This site on a putative phosphoesterase from Bacillales poses a mixed chemical problem: nonpolar side chains lie among histidines, charges of both signs and exposed loop backbone. An antibody Fv must cover the greasy parts while satisfying the polar ones. All structures and changes in binding here are predictions, not measurements.

Target: MNYGIAIFPSTDLKDKINSYRKRYDPHYSIIDPHITLKDPFVASDSEINEIVSYIENVAKTSPPIKIHISRVSSFHPVNNVIYLKVNNTEELSSLHEKLYEGPLQHEHPYNFVPHLTLAQKLSDVEHADVLERLKMVEAEYEETVHEFHLLKRDEESDRWNIYKTFTLGKEA

Starting Fv: VH: QVQLQQPGAELVMPGASVKLSCKASGYTFTNRFMHWVKQRPGEGLEWIGEIFAESGRTNDNQKFKGKATLTVDKSSSTAYMQLSSLTSEDSAVYYCARASNLGLGGETIDYWGQGTSVTVSS VL: DIQMTQSPSSLSASLGGKVTITCKASQDIVRNLAWYQHKPGKGPRLLIHYANTLEPGIPSRFSGSGSGRDYSFSISNLEPVDIATYYCLQSFSPATFGAGTKLELK

Predicted complex (target, then binder):
């Protein structure tokens, strides 16, 4: 079974992001706007219970996460993806690191670049046109999230659905 | 069960065009890109392009600009590739292949057709 | 375009042995790399996705690793059914394959 871990922003931010994704992101219909915390991984039904317990403990000892968006940016020329740049705060970076430890000890990416995708799978010509249009969008924005989610892929629908929600908070 | 059905062979004349089909079943056709890949005899795999089945949007390898045209028919769950102005350089096996792992990154190609062998006689 | 340099172009190895194949990308591909097995007369078969994730049904004697620009693929305990050509693929647009590695048994 394929799983992944992500933050979903507020409904208001999701709706704004989706107004662009509907036209420019082929993944619009299979996953909501999100910040990926852990790349997809495979786990069996027996393995997932230990993983859920681990994530629960990480969540209890992790503070709420500030989503601070500074600008529209692009991964061009590496990848024709246009995104909202999310500041990589200490709290966000720490949460990301903990989700690559213990029973989630998978090969860690070199760089964590938190972001919210607006457009992807663009040709070079489309990328240039879309980027010029989206650069004009005011992107400075901030909100605090108190949860993150373990997602499970549904093989029949191709959708990523919430398998479990974890509340961020301090332990005494 | 995922299936990508391709005709086994096509024999065509130089200068002609051919339209290769790829009939998909066993998954939601409109949710995924379909890729096309060329392999000449004794050579490696070469990516031609991809098409998003819902919208018909394409990303194409510039080497095949003017040679290959990708289309879809959503009602029959069939992807097509038209090869035009055929020469002996176009004699190859052509695969259609389905995209994988949509949404959370790490997308690649997870299921391949058996390929259509195109022979341009002359 | 991202170039994939795959080596070696061919290998001979003994049954039960181990082989390693490498792919180097011309730029960081952020683990967007897959490994395929291709036998004559059949479509390619996905073995490994996202650099190191085994596909369902693929034996654990297959493995992958790497990050950034440098990636490796290994087969341990070689069996006769492993005779094939192996390709890496980076999946950014335009996608590019390595040139392939032909595996033969001694």
């Amino acid at each position: 079974m394929n799983y992944g871990i992500a933050i979903f922003p507020s409904t208001d931010l999701k709706d704004k992001i989706n107004s662009y994704r509907k036209r420019y992101d082929p993944h619009y219909s299979i996953i909501d706007p999100h910040i990926t915390l852990k790349d997809p991984f495979v786990a069996s039904d027996s393995e997932i219970n230990e993983i859920v317990s681990y994530i629960e403990n990480v969540a209890k000892t992790s503070p709420p996460i500030k989503i601070h968006i500074s600008r529209v940016s692009s991964f061009h020329p590496v990848n024709n993806v246009i995104y909202l740049k999310v500041n990589n705060t200490e709290e966000l970076s720490s949460l990301h690191e903990k989700l690559y430890e213990g029973p989630l000890q998978h090969e860690h990416p070199y760089n964590f670049v938190p972001h919210l995708t607006l457009a992807q799978k663009l040709s070079d010509v489309e990328h240039a046109d879309v980027l010029e249009r989206l650069k004009m969008v005011e992107a400075e924005y901030e909100e605090t999230v108190h949860e993150f989610h373990l997602l499970k892929r549904d093989e029949e629908s191709d959708r990523w659905n919430i398998y479990k929600t974890f509340t961020l908070g301090k332990e005494a | 069960q995922v299936q990508l059905q391709q005709p086994g062979a096509e024999l065509v004349m130089p200068g002609a065009s051919v339209k290769l089909s790829c009939k998909a079943s066993g998954y939601t056709f409109t949710n995924r890109f379909m890729h096309w890949v060329k392999q000449r005899p004794g050579e490696g795999l070469e990516w031609i392009g991809e098409i998003f089945a819902e919208s018909g949007r394409t990303n194409d390898n510039q080497k095949f600009k003017g040679k290959a045209t990708l289309t879809v028919d959503k009602s029959s769950s069939t992807a097509y590739m038209q090869l035009s102005s055929l020469t002996s350089e176009d004699s190859a096996v052509y695969y259609c292949a389905r995209a994988s792992n949509l949404g959370l990154g790490g997308e690649t190609i997870d299921y391949w057709g058996q390929g259509t062998s195109v022979t341009v006689s002359s | 375009d991202i170039q994939m340099t795959q080596s070696p172009s061919s290998l001979s190895a003994s049954l039960g042995g181990k082989v390693t194949i490498t792919c180097k990308a011309s730029q960081d591909i952020v683990r967007n790399l897959a490994w395929y097995q291709h036998k004559p007369g059949k479509g390619p078969r996905l073995l490994i996705h996202y650099a190191n994730t085994l596909e369902p049904g693929i034996p654990s004697r297959f493995s992958g690793s790497g990050s950034g620009r440098d990636y490796s693929f290994s087969i341990s305990n070689l069996e006769p059914v492993d005779i094939a050509t192996y390709y890496c693929l980076q999946s950014f647009s335009p996608a590019t394959f390595g040139a392939g590695t032909k595996l033969e048994l001694k």

Numbering is sequential along each chain. Binder residues are marked VH or VL, and the baseline is the best design so far.

## Variant 1

Q: What is the predicted binding consequence of VH Asn101Leu?

A: Decline, a large one. Asn101 in CDR-H3 only grazes target Arg153, yet with leucine the complex cannot be modelled reliably. So faint a contact does not explain the loss.

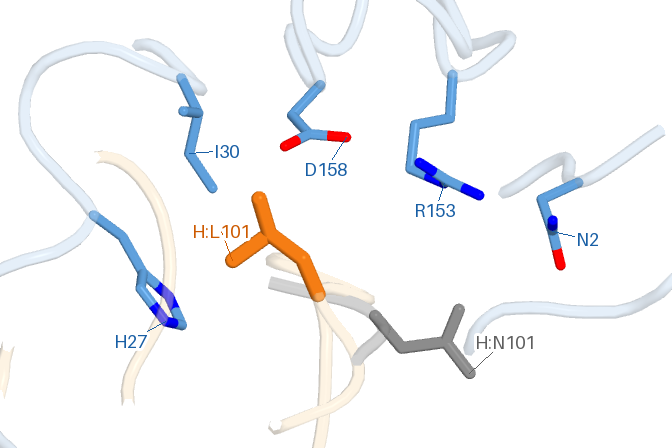
VH Asn101Leu (old side chain gray, new orange) with target His27, Ile30, Arg153 and Asp158 (blue). Throughout, dashed lines are the polar contacts of just the one model drawn; only those that persist from model to model count as bonds in the text.

## Variant 2

Q: Up, down or flat: how does VH Gly103Gln affect predicted binding?

A: Down, sharply. The backbone of this CDR-H3 glycine hydrogen-bonds to target His27 and His34; glutamine leaves no dependable binding mode. That close approach may leave no room for a side chain.

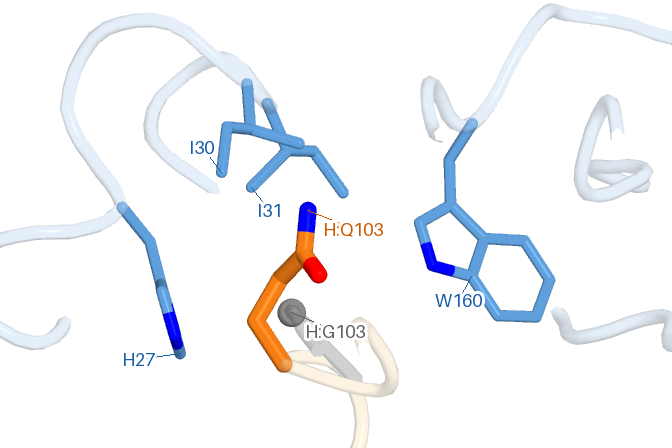
VH Gly103Gln with target His27, Ile30 and Trp160.

## Variant 3

Q: How does VH Leu102Tyr/VL Ser93Asn compare with the baseline?

A: It is predicted to outperform it, and becomes the baseline. Tyr102 keeps the backbone hydrogen bond to target Trp160 but gives up leucine's packing against His27 and Ile30. In CDR-L3, where serine made no lasting contact, Asn93 hydrogen-bonds to the target Val78 backbone and rests against Val78 and Asn79. VH Asn31 loses its contacts with target Ser157 and Asp158. The amide's extra reach may help, but neither edit is tested alone.

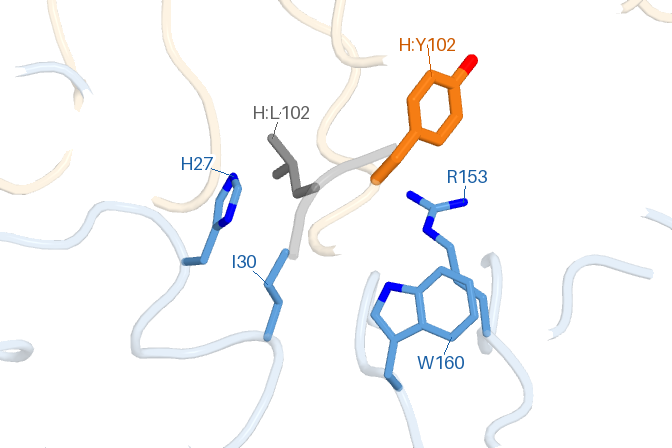
VH Leu102Tyr with target His27, Ile30, Arg153 and Trp160.

## Variant 4

Q: What verdict describes the predicted effect of VH Leu104Ile?

A: Decline, and steep. Leu104 in CDR-H3 nestles among target Ile31, His34, Pro40 and Trp160. Isoleucine keeps these and adds Thr36, so lost contacts are not the explanation. Branching nearer the backbone may strain the fit.

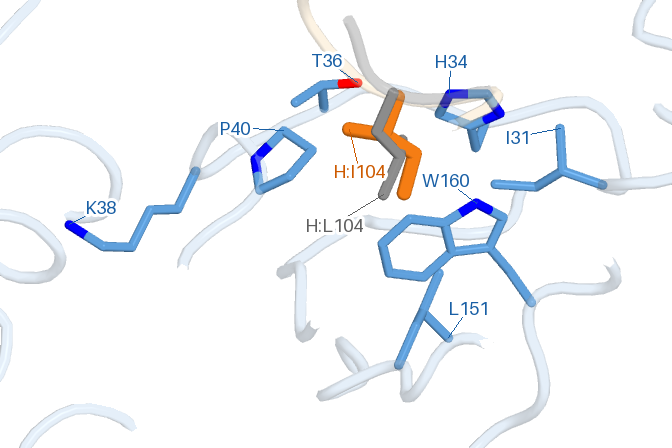
VH Leu104Ile with target Ile31, His34, Thr36, Pro40 and Trp160.

## Variant 5

Q: Does VL Gln27Lys send predicted binding up, down or leave it flat?

A: Far down. Gln27 in CDR-L1 brushes target Val78, while lysine makes no stable contact. VL Asn93 also loses its Val78 hydrogen bond and Asn79 packing, so the damage may be indirect.

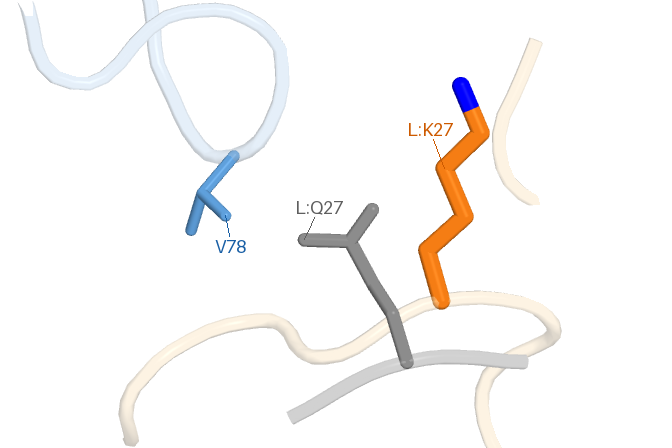
VL Gln27Lys with target Val78.

## Variant 6

Q: How does VH Asn59Thr fare against the baseline?

A: It is predicted to fall far short. Asn59 in CDR-H2 hydrogen-bonds to the backbone of target Lys121 and Ser123. Threonine merely skims that loop, apparently surrendering the bonds without useful packing in return.

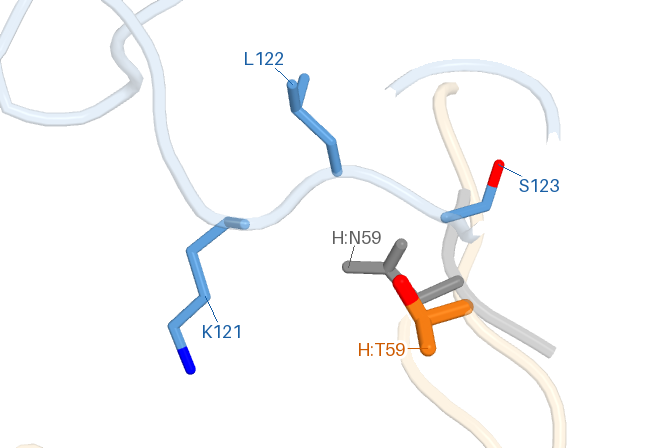
VH Asn59Thr with target Lys121, Leu122 and Ser123.

## Variant 7

Q: What is expected of binding with VH Phe52Pro?

A: Decline, a severe one. Phe52 in CDR-H2 lies against target Pro26; with proline, no reliable complex emerges. Proline restricts the backbone and lacks an amide hydrogen, which may distort the loop.

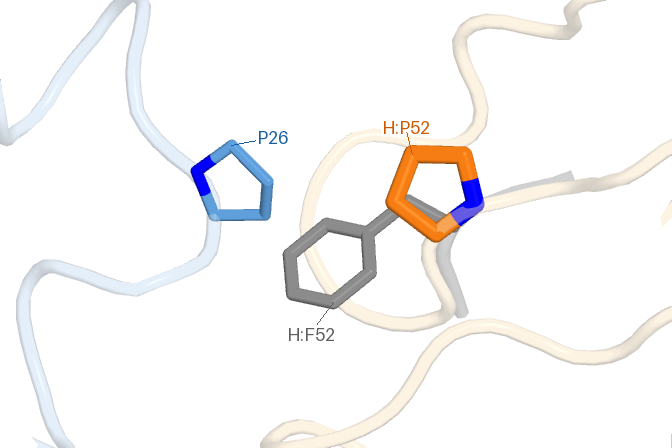
VH Phe52Pro with target Pro26.

## Variant 8

Q: Up, down or flat: where does VH Asn101Phe take predicted binding?

A: Flat, so the baseline stays. Asn101 now touches target Ile30 and bonds through its backbone to Arg153. Phenylalanine retains both and adds His27, Ile31 and Asp158, while VL Tyr50 loses its hydrogen bond to target Asp39. Gains and losses may cancel. Bulk alone evidently does not explain the leucine result on the earlier baseline.

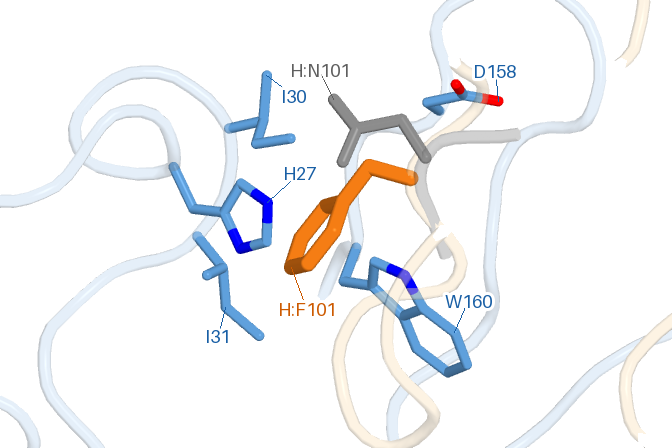
VH Asn101Phe with target His27, Ile30, Ile31 and Asp158.

## Variant 9

Q: How does VH Glu50Thr/Gly103Met measure up to the baseline?

A: It is predicted to do much worse, with no trustworthy placement. Threonine removes the CDR-H2 charge that pairs with target Lys121, and methionine adds bulk where glycine bonds to target His27. Either could be responsible.

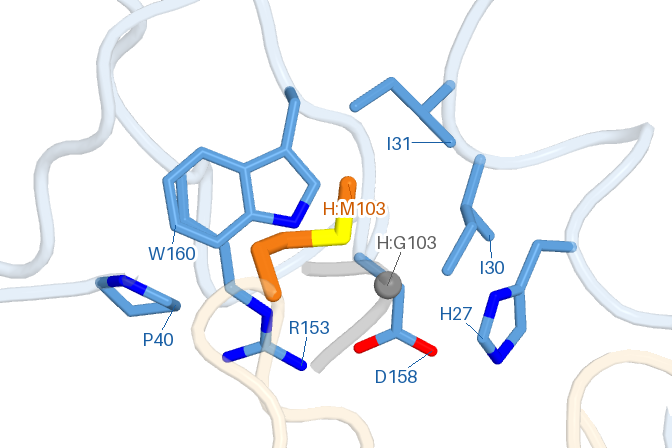
VH Gly103Met, overlaid on the earlier design's pose, with target His27, Ile30 and Trp160.

## Variant 10

Q: Briefly, what binding change is predicted for VH Phe52Ser/Asn101Arg?

A: Essentially none, and neither edit is kept. Serine abandons target Pro26, and VH Asn59 loses its hydrogen bonds. Arginine adds a salt bridge to target Asp158 and a hydrogen bond to Ser29, perhaps compensating. In this pairing, the Phe52 ring is dispensable.

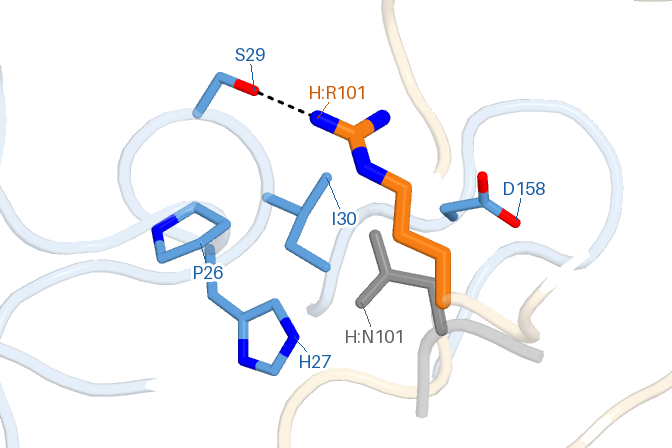
VH Asn101Arg with target Ser29, Ile30 and Asp158.

## Variant 11

Q: Is predicted binding up, down or flat with VH Tyr102Ser/VL Arg31Ser?

A: Flat; the baseline stands. Ser102 keeps the backbone bond to target Trp160 and adds one to Arg153, while VL Ser31 forfeits a salt bridge to target Glu107. Position 102 may work mainly through its backbone, though the edits could offset each other.

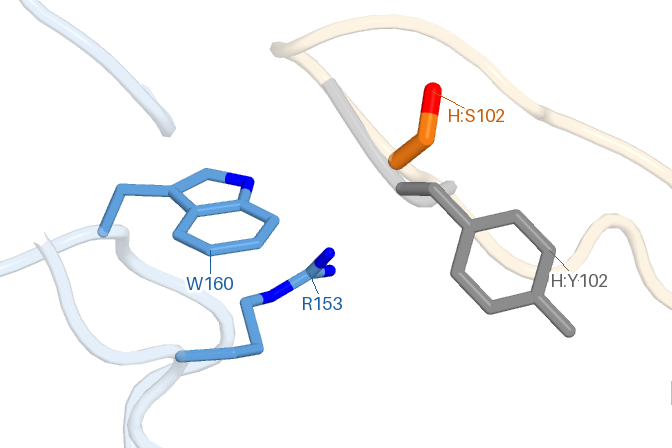
VH Tyr102Ser with target Arg153 and Trp160.

## Variant 12

Q: How does VH Gly103Lys compare with the baseline?

A: It is predicted to underperform badly. Glycine's backbone bond to target His27 gives way to an uncertain complex. Charged lysine fares like neutral glutamine, suggesting a problem of space or backbone shape.

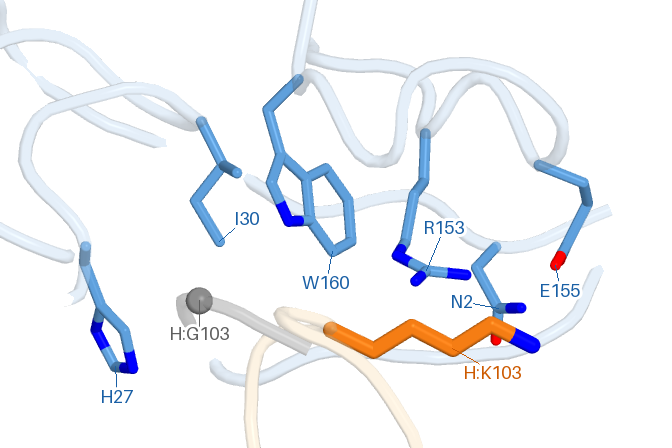
VH Gly103Lys, overlaid on the earlier design's pose, with target His27, Ile30 and Trp160.

## Variant 13

Q: What predicted change follows VL Gln27His?

A: None, and glutamine stays. Histidine, like lysine, drops the faint contact with target Val78, but VL Asn93 holds on. This supports an indirect cause for the lysine result.

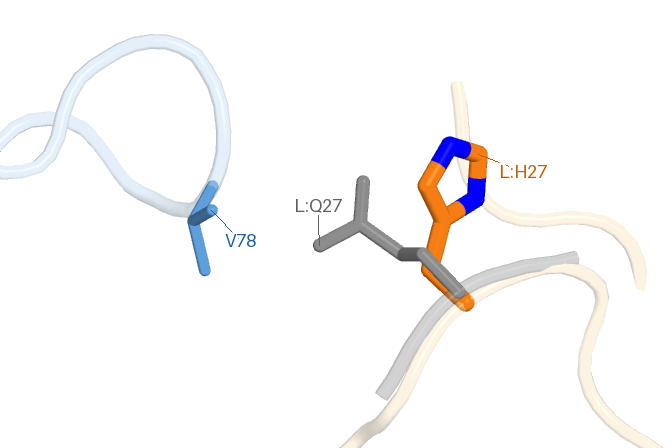
VL Gln27His with target Val78.

## Variant 14

Q: Up, down or flat: what does VH Asn31Tyr do to predicted binding?

A: Flat, so it is not kept. This CDR-H1 position trades a hydrogen bond to target Ser29 for glancing contact with Pro26 and Ser29. Elsewhere, VL Tyr50 and Thr53 settle against target Pro40 and Val42, without evident net benefit.

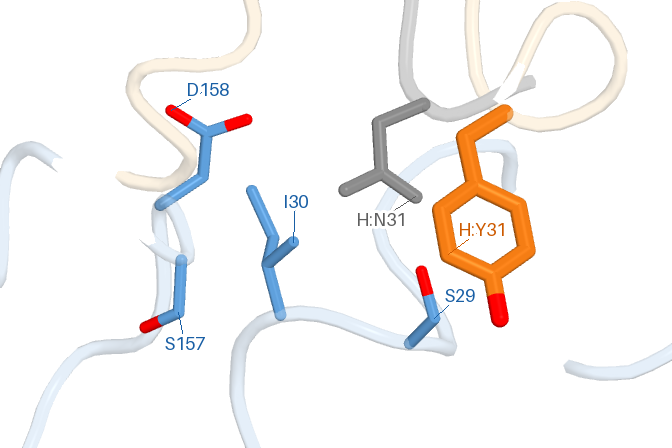
VH Asn31Tyr with target Ser29, Ile30 and Asp158.

## Variant 15

Q: How does VH Asn31Lys fare against the baseline?

A: It is predicted to do better, and is carried forward. Lysine also gives up the hydrogen bond, only brushing target Ser29. The new packing elsewhere matches that seen with tyrosine, so contacts do not explain the gain. Attraction to nearby target Asp158 is possible, though lysine forms no salt bridge.

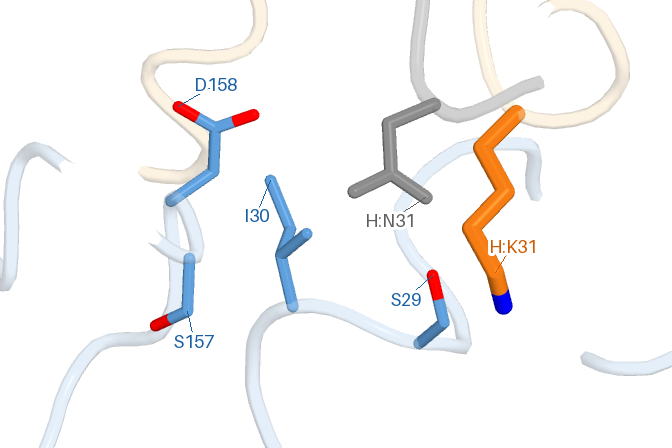
VH Asn31Lys with target Ser29, Ser157 and Asp158.

## Variant 16

Q: What verdict sums up predicted binding for VH Asn101Phe/Gly103Arg?

A: Decline, a large one. The baseline's contacts here with target His27, Ile30, Arg153 and Asp158 give way to no credible complex. Phe101 alone was tolerated earlier, so replacing glycine is the likelier cause.

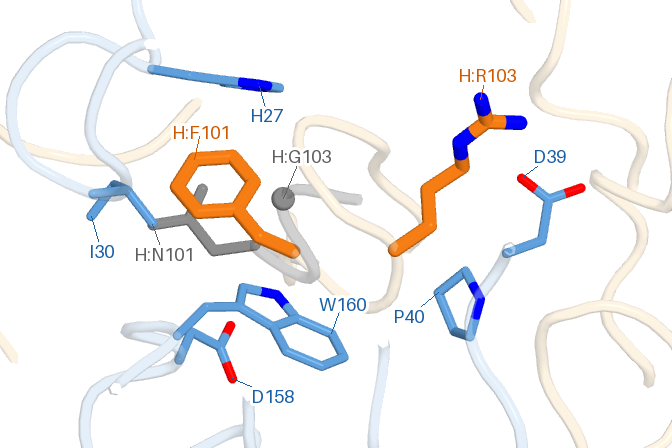
VH Asn101Phe/Gly103Arg with target His27, Ile30, Asp158 and Trp160.

## Variant 17

Q: Is predicted binding up, down or flat with VH Asn59Ile?

A: Up, making this the baseline. Isoleucine exchanges asparagine's hydrogen bonds for packing along target Lys121, Leu122 and Ser123. Larger and less polar than threonine, it plausibly covers enough of this loop to repay the lost bonds.

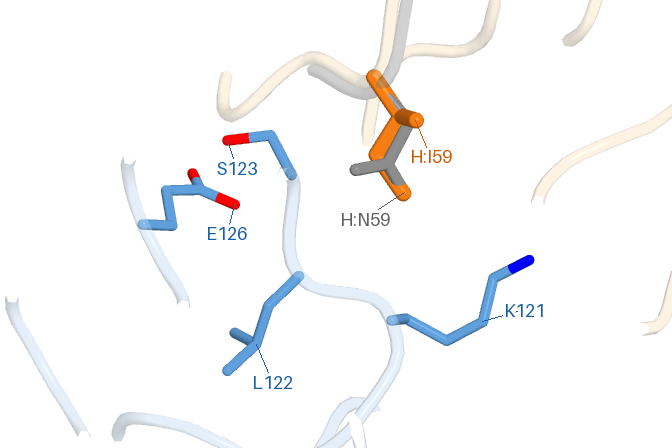
VH Asn59Ile with target Lys121, Leu122 and Ser123.

## What the target wants

The best design carries VH Asn31Lys/Asn59Ile/Leu102Tyr and VL Ser93Asn. It is predicted to bind far better than the start, with a confidently modelled interface.

Final Fv: VH: QVQLQQPGAELVMPGASVKLSCKASGYTFTKRFMHWVKQRPGEGLEWIGEIFAESGRTIDNQKFKGKATLTVDKSSSTAYMQLSSLTSEDSAVYYCARASNYGLGGETIDYWGQGTSVTVSS VL: DIQMTQSPSSLSASLGGKVTITCKASQDIVRNLAWYQHKPGKGPRLLIHYANTLEPGIPSRFSGSGSGRDYSFSISNLEPVDIATYYCLQSFNPATFGAGTKLELK

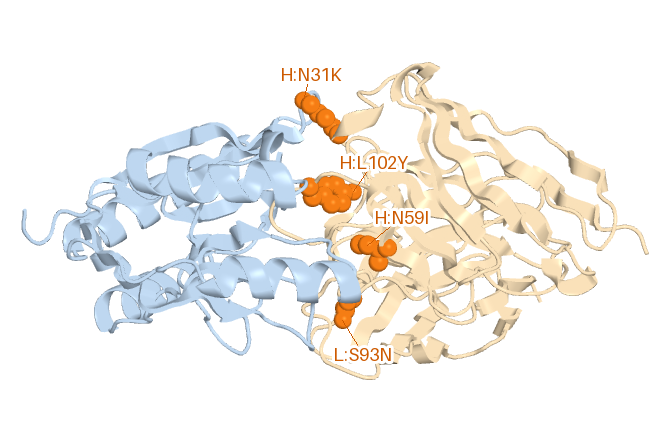
The final complex, target pale blue and binder pale orange, with changed side chains as orange spheres.

The predictions favor a CDR-H3 with glycine at VH 103 beside target His27 and leucine at VH 104 against target Ile31, His34, Pro40 and Trp160. VH 101 and 102 bond through their backbones to target Arg153 and Trp160 and accept more varied side chains.

Around this core, they favor nonpolar isoleucine at VH 59, lysine at VH 31, and asparagine at VL 93 (tested with VH Tyr102) to meet the backbone of target Pro77 and Val78. VH Arg32, Glu50 and Arg57 pair with target Asp158, Lys121 and Glu126, respectively, though none is tested alone.

The predictions argue against replacing VH Gly103, and against VH Ile104, Leu101, Pro52 or Thr59 and VL Lys27. Extra contacts alone do not ensure better predicted binding.